# Shaping a nanobody against a Paenibacillus glyoxalase-family protein

A phenylalanine on a strand of the target is ringed by side chains of the starting binder, a nanobody. The target is a glyoxalase/fosfomycin resistance/dioxygenase domain-containing protein from Paenibacillus. All structures and binding changes here are computed, not measured.

Target sequence: MSQETKSILEKNIQFVFVPVKNMGRAVKFYSDILGLDLKPEPYGSLYNMDMNSPNIVLDSNLEEGFEPCKHPLFSFKANNLDDARALVIHAGGHARDIVSFGDISFFVFDDLDGNRIMVVDN

Starting nanobody: QVQLVESGGGLVQAGGSLRLSCVVSGSSFSSNTMGWYRQAPGKQRELVAAIISWGSTYYVDSVKGRFTISKDNAKKTVYLQMNSLKPEDTADYFCNLLDVYEDNKDVWGQGTQVTVSS

The two are predicted to dock like this:
């Protein structure tokens, strides 16, 4: 009974698809901020970041007139938000100031395609 | 233009309850971080409670277990349920909207007075 009923869907996220307009610059941006080596070109319309689950897949299969979601797609965790923020800025992203509420701290950044991503230290 | 209108303040005896409301207009309500602040005479404005855009909440220690912040997205309203009120809760209460997606722009309401008599 303590082993509960197994769910048909596993309780994990396999892939998070990030819509990108320019694969080359998106691959460089995300590889730089995650400390990953670039795969050889040419890139297709999907680029697997080969992270632990949840894994990120960059996806350039976008319709004309695509607009990024106004809500953040997901959050990264970072042990040092100041360092993470500086890294995002150096990679070319637009990072907002860090905001704190008690022991909760975070910031939001836009990637090069306008996708909103949160970074949380908790 | 984003506007915040507080209501629900008033005079209440110690041990009583009040529910403050903050109605938001002109904004994408569900994606914002909302907070309640208070300011007693001669004191600095202090954060009382916040509800972060992803649903996490924060409370200052002096109100934990007595106050509850919540949102109603359909009504674009943030509430502060205030139970077991004490005289030291007497203050002007202000609603705050922080748009962390728009360079941390914030908006304040005009405030609503809460007075707790012994």
């Amino acid at each position: 009974m303590s082993q509960e009923t197994k769910s048909i869907l596993e309780k994990n996220i396999q892939f998070v698809f990030v819509p990108v307009k320019n694969m080359g610059r998106a691959v460089k941006f995300y590889s730089d901020i995650l400390g990953l080596d670039l795969k050889p070109e040419p890139y297709g319309s999907l680029y697997n970041m080969d992270m632990n689950s949840p894994n990120i897949v960059l996806d350039s299969n976008l319709e004309e007139g695509f607009e990024p979601c106004k809500h953040p797609l997901f959050s990264f965790k970072a042990n040092n938000l100041d360092d993470a923020r500086a890294l995002v800025i150096h990679a070319g992203g637009h990072a907002r100031d860090i905001v704190s509420f008690g022991d909760i701290s975070f910031f939001v950044f836009d990637d090069l395609d306008g996708n909103r991503i949160m970074v949380v230290d908790n | 233009q984003v506007q915040l209108v507080e209501s629900g303040g008033g005079l209440v005896q110690a041990g009583g309850s009040l529910r403050l409301s903050c109605v938001v207009s002109g904004s994408s309500f569900s994606s914002n971080t909302m907070g309640w602040y208070r300011q007693a005479p001669g004191k600095q404005r202090e954060l009382v409670a916040a509800i972060i855009s992803w649903g996490s909440t924060y409370y200052v220690d002096s109100v934990k277990g007595r106050f509850t912040i919540s949102k109603d997205n359909a009504k674009k309203t943030v509430y502060l349920q205030m139970n077991s009120l004490k005289p030291e809760d007497t203050a002007d209460y202000f609603c705050n909207l922080l748009d962390v997606y728009e360079d941390n722009k914030d908006v304040w309401g005009q405030g609503t007075q809460v007075t707790v008599s012994s």

Numbering runs sequentially along each chain, without an antibody scheme. Substitutions always belong to the binder, and each design is compared with the incumbent, the best so far.

## Ser31His/Ala50Met/Ser53Leu

With Ser31His/Ala50Met/Ser53Leu, would predicted binding get stronger? No, it weakens, and the starting design stays. No reliable pose emerges. Binder Ala50 in CDR2 sits against target Phe101, where methionine may be too bulky. The two serines only graze target His71 and Met118.

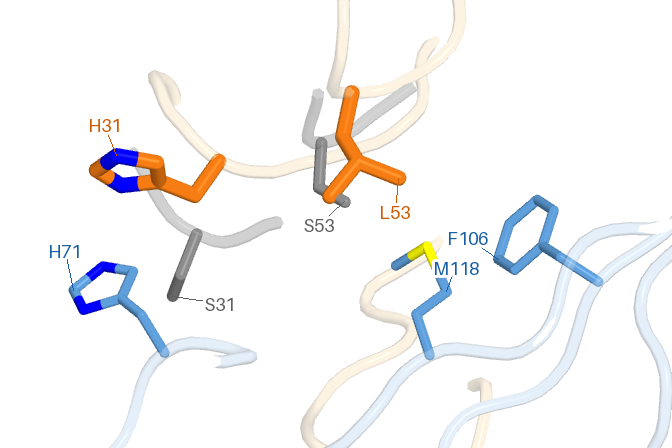
Ser53Leu and Ser31His with target His71, Phe106 and Met118; old side chains are gray, new ones orange and target residues blue. Each close-up shows one of several predicted models, with close polar atoms joined by dashes; the text goes by what most predictions agree on, which may be fewer bonds.

## Phe29Glu/Ser31Phe/Thr33Pro/Tyr101Phe

Is predicted binding lower or higher after Phe29Glu/Ser31Phe/Thr33Pro/Tyr101Phe? Higher, and this becomes the incumbent. In CDR1, the new Phe31 covers target His71, Pro72 and Met118, plausibly burying surface that serine left open. Pro33 keeps threonine's contact with target Phe101, and Glu29 brushes target Lys70. In CDR3, binder Phe101 still lies against target Pro72, Val108 and Arg116, though the backbone hydrogen bond from this position to target Arg96 goes. No single substitution can take the credit.

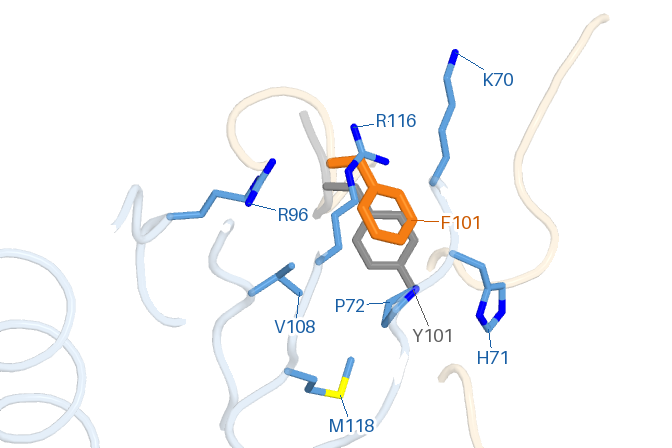
Tyr101Phe with target Pro72, Arg96, Val108 and Arg116.

## Ile52Leu/Tyr58Ile/Leu98Phe

Would Ile52Leu/Tyr58Ile/Leu98Phe help or hurt the modelled interaction? Neither, really, so the incumbent stays. All three positions still touch target Phe101, and Leu52 and Ile58 also reach target Ile104. Hydrogen bonds to target Arg96 and Asp97 merely change partners within CDR3. One hydrophobic arrangement seems to replace an equivalent one.

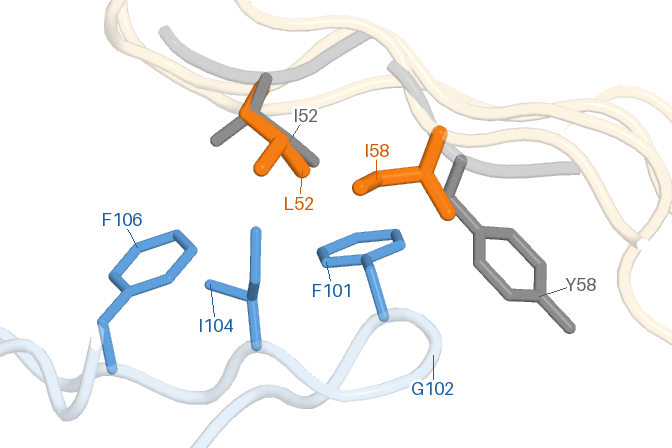
Ile52Leu and Tyr58Ile with target Phe101, Gly102, Ile104 and Phe106.

## Ser53Pro

Should the Ser53Pro variant be expected to bind worse than the incumbent? No, about the same, and it is not kept. Neither side chain makes lasting contact with the target, although neighbouring binder Trp54 loses touch with target Ile104.

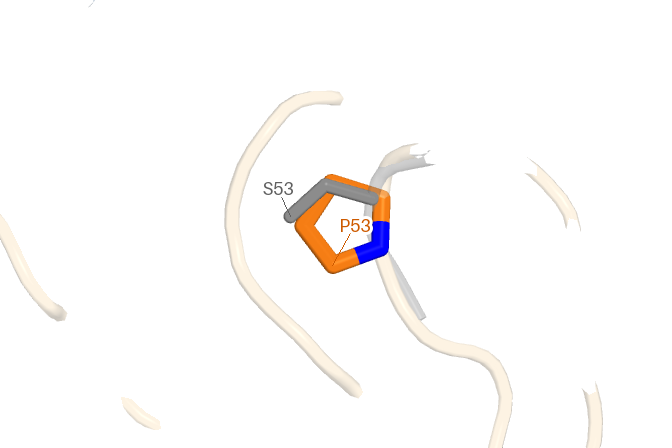
Ser53Pro, with no target residue close enough to draw.

## Phe31Asn/Ala50Leu/Phe101Leu/Asn104Leu

Is Phe31Asn/Ala50Leu/Phe101Leu/Asn104Leu predicted to be deleterious? Yes, severely, and it is dropped. The model cannot place the binder with confidence. Both rings flanking target Pro72 are gone, position 50 grows again, and leucine cannot make the side-chain hydrogen bond that binder Asn104 offers target Asp97. Any of these could matter.

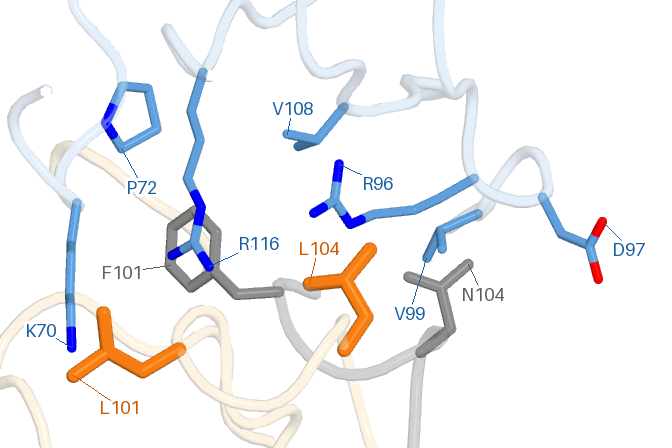
Phe101Leu and Asn104Leu, laid onto the earlier pose, with target Pro72, Asp97, Val99, Val108 and Arg116.

## Phe31Ser/Pro33Ser/Trp54Tyr/Leu98Val

What does Phe31Ser/Pro33Ser/Trp54Tyr/Leu98Val do to the modelled interaction? It loosens it greatly, so the incumbent stands. The pose becomes uncertain. Binder Trp54 normally spans target Ile104, Phe106, Met118 and Val120, while Pro33 and Leu98 touch target Phe101. Shrinking all three along with Phe31 may remove too much nonpolar surface at once.

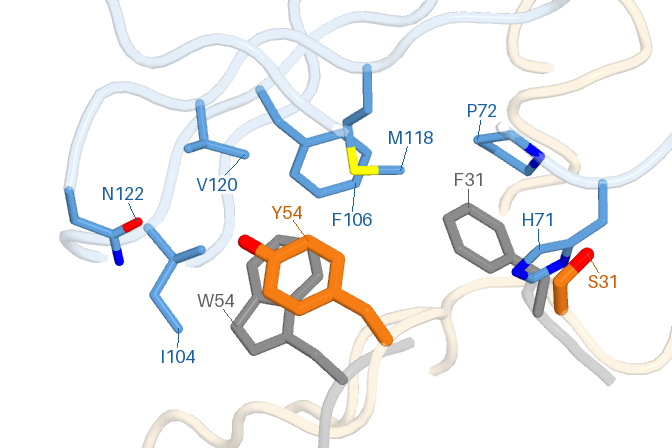
Trp54Tyr and Phe31Ser with target His71, Pro72, Ile104, Phe106, Met118 and Val120.

## Gly35Pro/Ile52Ala/Ser53Pro

If the binder carried Gly35Pro/Ile52Ala/Ser53Pro, would predicted binding strengthen? Yes, greatly, and all three carry forward. Pro35 meets target Phe101, which glycine did not. Position 52 shifts from that ring to target Ile104, and Pro53 settles on target Phe106 and Met118. Binder Glu29 gains a salt bridge to target Arg116, and binder Phe101 and Asp103 hydrogen-bond to target Arg96 and Asp97, while binder Phe31 and Val100 lose some contacts. Since Ser53Pro alone was neutral, the smaller Ala52 may be what lets the loop seat itself.

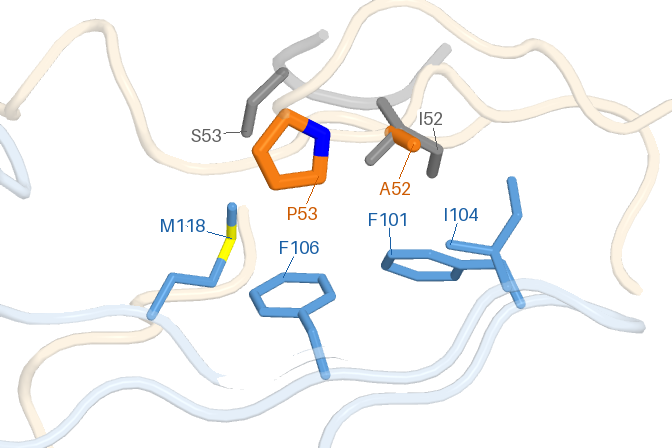
Ile52Ala and Ser53Pro with target Phe101, Ile104, Phe106 and Met118.

## Tyr58Trp

Is computed binding lower or higher after Tyr58Trp? Essentially the same, so tyrosine stays. The larger ring keeps target Gly102 and adds target Asp103. Elsewhere, the salt bridge from binder Glu29 disappears, as do binder Asp103's hydrogen bond and like-charge approach to target Asp97. Gains and losses may cancel.

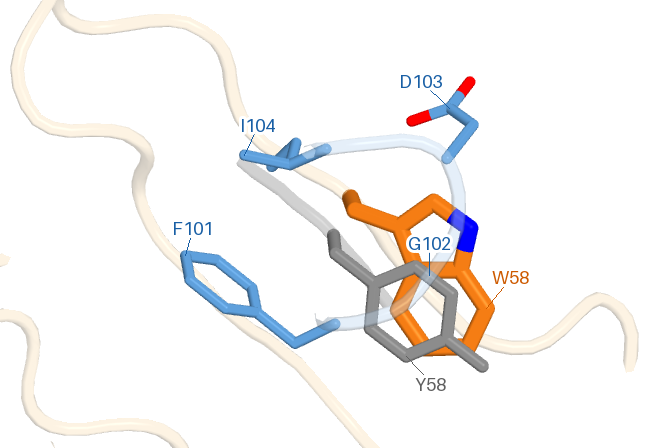
Tyr58Trp with target Phe101, Gly102, Asp103 and Ile104.

## Phe31Met/Ala50Ile/Phe101Tyr/Asp103Tyr

Would Phe31Met/Ala50Ile/Phe101Tyr/Asp103Tyr help or hurt predicted binding? It hurts badly and is discarded. No dependable pose remains. The substitutions disturb both rings beside target Pro72 and the side chain that bonds to target Asp97. Enlarging Ala50 again accompanies a lost pose, suggesting little room beside target Phe101, though it is never changed alone.

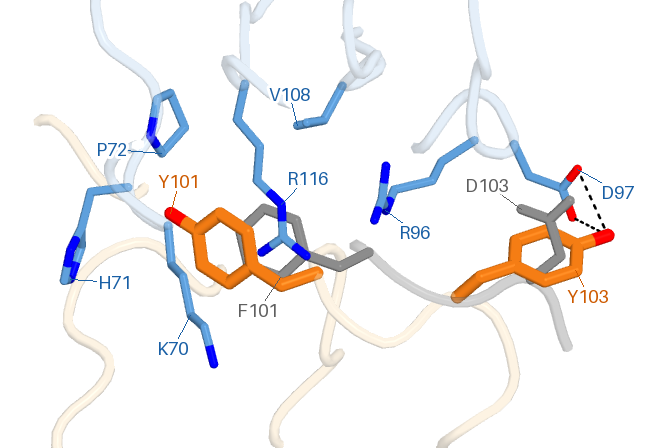
Phe101Tyr and Asp103Tyr with target Pro72, Arg96, Asp97, Val108 and Arg116.

## Tyr58Ser/Phe101Ser/Asp103Ile

Should Tyr58Ser/Phe101Ser/Asp103Ile bind worse than the incumbent in the model? Yes, far worse, and it is set aside. Binder Ser101 gives up the packing on target Pro72, Val108 and Arg116 and only skims Arg96. Ile103 loses the hold on target Asp97. Ser58 bonds to target Asp103 and touches Ile104, apparently too little to repay the CDR3 losses.

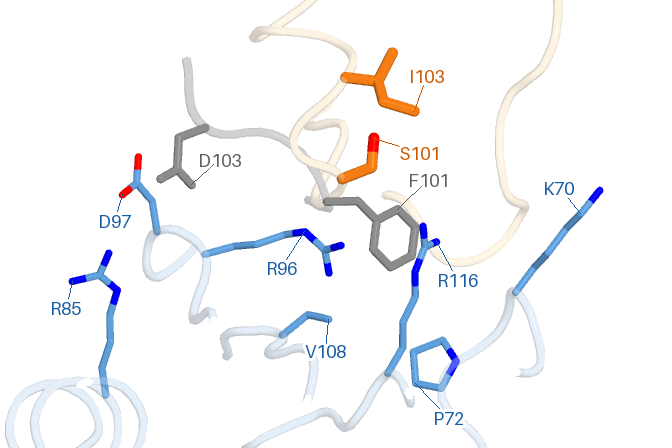
Phe101Ser and Asp103Ile with target Pro72, Arg96, Asp97, Val108 and Arg116.

## Trp54Phe/Tyr58Phe/Phe101Tyr

Is Trp54Phe/Tyr58Phe/Phe101Tyr deleterious to predicted binding? Yes, and the incumbent remains. Binder Phe54 and Tyr101 keep their predecessors' partners, Phe58 adds target Phe101, and binder Ala52 leaves target Ile104. These contacts hardly explain the decline, although phenylalanine may cover the nonpolar patch less fully than tryptophan.

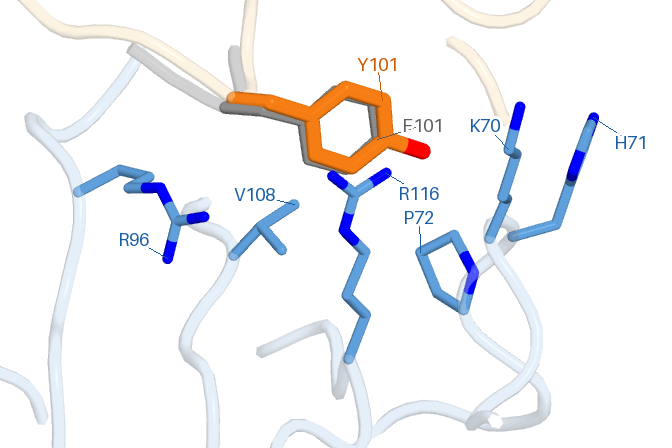
Phe101Tyr with target Pro72, Arg96, Val108 and Arg116.

## Trp54Phe/Thr57Tyr/Leu98Phe/Phe101Ile

What does Trp54Phe/Thr57Tyr/Leu98Phe/Phe101Ile do to the predicted interaction? It loosens it, and nothing is kept. Binder Ile101 holds target Arg96 and Arg116 but misses Pro72 and Val108, suggesting that a ring fits better. Phe98 leaves target Phe101, Tyr57 only grazes target Ile104, and the Glu29 salt bridge goes. Phe54 retains tryptophan's partners.

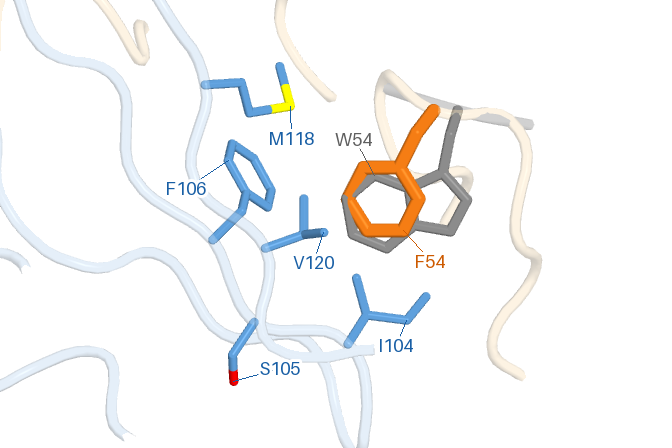
Trp54Phe with target Ile104, Phe106, Met118 and Val120.

## Thr57Arg/Leu98Phe/Asn104Asp

With Thr57Arg/Leu98Phe/Asn104Asp, would modelled binding get stronger? No, it stays about the same, and the incumbent holds. Arg57 and Asp104 have no lasting target partners, and the threonine and asparagine they replace offer little contact. Phe98 touches target Val99 as well as Phe101, and binder Val100 reaches target Val108, without evident benefit.

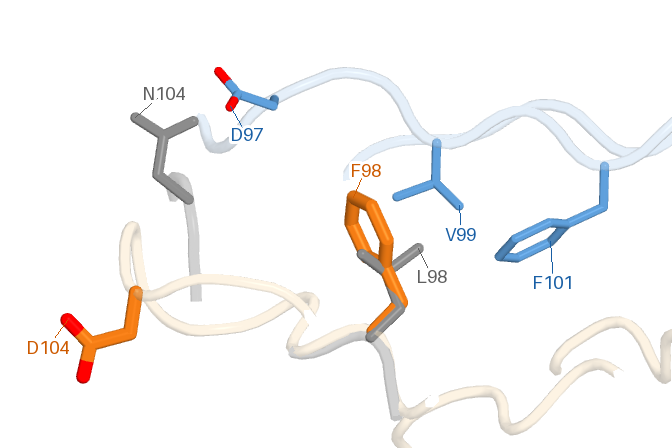
Leu98Phe and Asn104Asp with target Asp97, Val99 and Phe101.

## Pro35Gly/Pro53Ser/Phe101Tyr

Is predicted binding lower or higher after Pro35Gly/Pro53Ser/Phe101Tyr? Much lower, so the design is dropped. No convincing pose is found. Removing the prolines takes away the side chains on target Phe101, Phe106 and Met118 and frees the backbone. Ala52 may need their support, though the added tyrosine hydroxyl could also contribute.

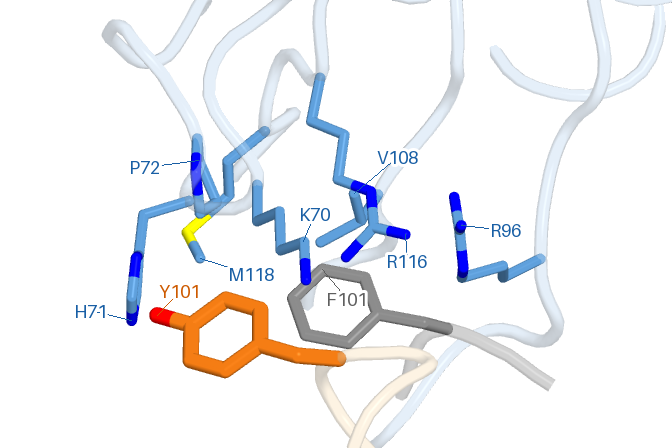
Phe101Tyr with target Pro72, Arg96, Val108 and Arg116.

## Pro53Val

Would Pro53Val help or hurt the computed interaction? It hurts greatly, and proline stays. Valine loses target Phe106 and scarcely reaches Met118, despite a new contact between binder Ser56 and target Ile104. The two side chains are similar in size, so proline's ring shape and backbone restraint probably matter, at least with Pro35 and Ala52 present.

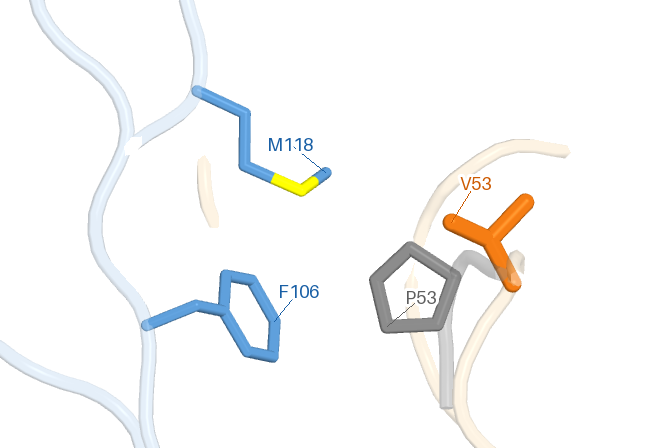
Pro53Val with target Phe106 and Met118.

## Phe31Ile/Pro35Leu/Tyr58Phe

Is Phe31Ile/Pro35Leu/Tyr58Phe expected to bind worse than the incumbent? Yes, and it is not retained. Ile31 keeps target Pro72 but loses His71, which a flat ring may cover better. Leu35 and Phe58 both touch target Phe101, and the hydrogen bond to target Asp97 passes from binder Asp103 to Asn104.

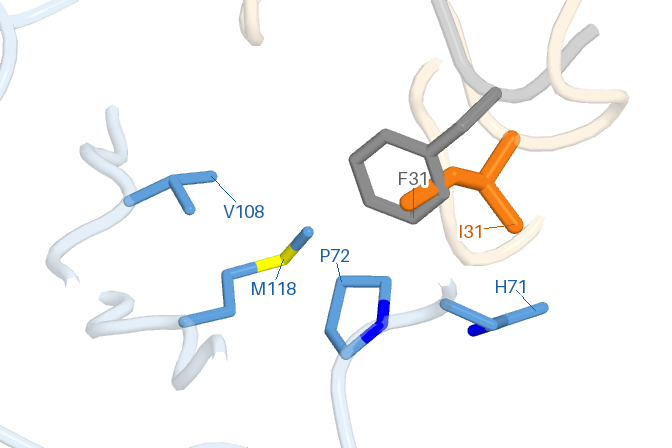
Phe31Ile with target His71, Pro72, Val108 and Met118.

## Leu98Val

Is Leu98Val deleterious in the model? No, it is advantageous and becomes the incumbent. Valine keeps target Phe101 and adds Val99, while binder Val100 gains target Val108. The design with Phe98 and Arg57 made those contacts without improving, so contacts are not the whole explanation. A compact, branched side chain may fit more snugly here, a benefit the other substitutions could have masked when it accompanied Trp54Tyr.

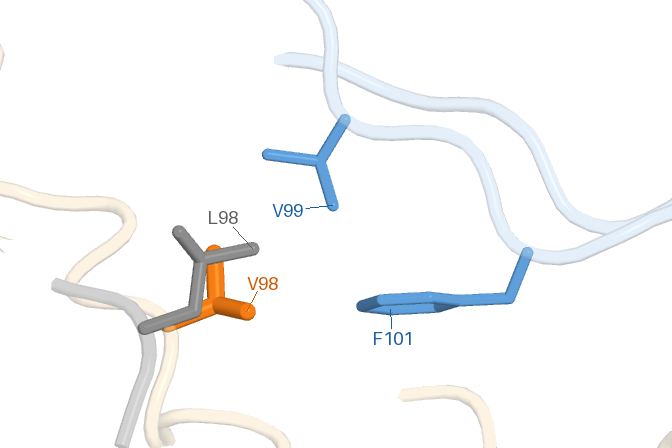
Leu98Val with target Val99 and Phe101.

## Pro35Leu/Trp54Gln/Asp103Tyr

What does Pro35Leu/Trp54Gln/Asp103Tyr do to predicted binding? It loosens it sharply, and the incumbent stays. The binder has no trustworthy pose. Polar glutamine is probably a poor cover for target Ile104, Phe106, Met118 and Val120. The proline beside target Phe101 and the aspartate bonding to target Asp97 also go, so the blame cannot be divided.

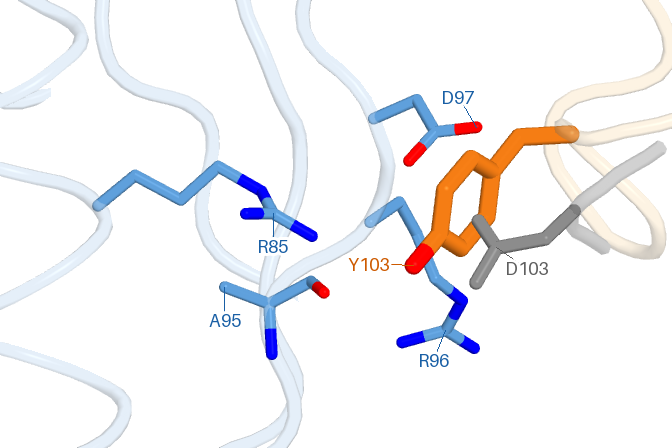
Asp103Tyr, laid onto the earlier pose, with target Arg85, Ala95, Arg96 and Asp97.

## What this target wants

The best design carries Phe29Glu/Ser31Phe/Thr33Pro/Gly35Pro/Ile52Ala/Ser53Pro/Leu98Val/Tyr101Phe. It is predicted to bind far better than the start, with a confidently modelled interface.

Final nanobody: QVQLVESGGGLVQAGGSLRLSCVVSGSSESFNPMPWYRQAPGKQRELVAAIAPWGSTYYVDSVKGRFTISKDNAKKTVYLQMNSLKPEDTADYFCNLVDVFEDNKDVWGQGTQVTVSS

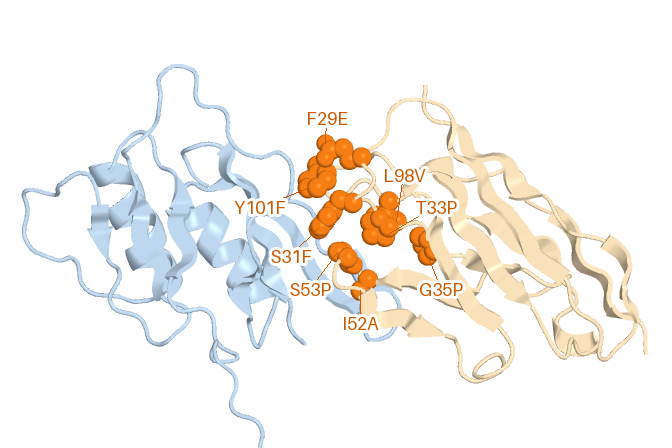
The final complex, with the target pale blue, the binder pale orange and side chains that differ from the start as orange spheres.

The predictions favor a close, nonpolar collar around target Phe101, made from binder Pro33, Pro35, Leu47, Ala50, Tyr58 and Val98. On the neighbouring patch of target Ile104, Phe106, Met118 and Val120, they favor a small residue at binder position 52, proline at 53 and tryptophan at 54. Binder Val100 adds cover for target Phe106 and Val108.

They also favor phenylalanine at binder position 31, over target His71 and Pro72, and at 101, against target Pro72, Val108 and Arg116. At the rim, binder Glu29 pairs with target Arg116, and binder Phe101 and Asp103 hydrogen-bond to target Arg96 and Asp97, though such polar links vary between designs of similar standing. Binder positions 57, 58 and 104 appear more tolerant.

The predictions argue against enlarging binder Ala50, shrinking Trp54, removing the rings at 31 and 101, or replacing Pro35 or Pro53. Only the warning about Pro53 rests on a lone substitution; the others are inferred from combinations.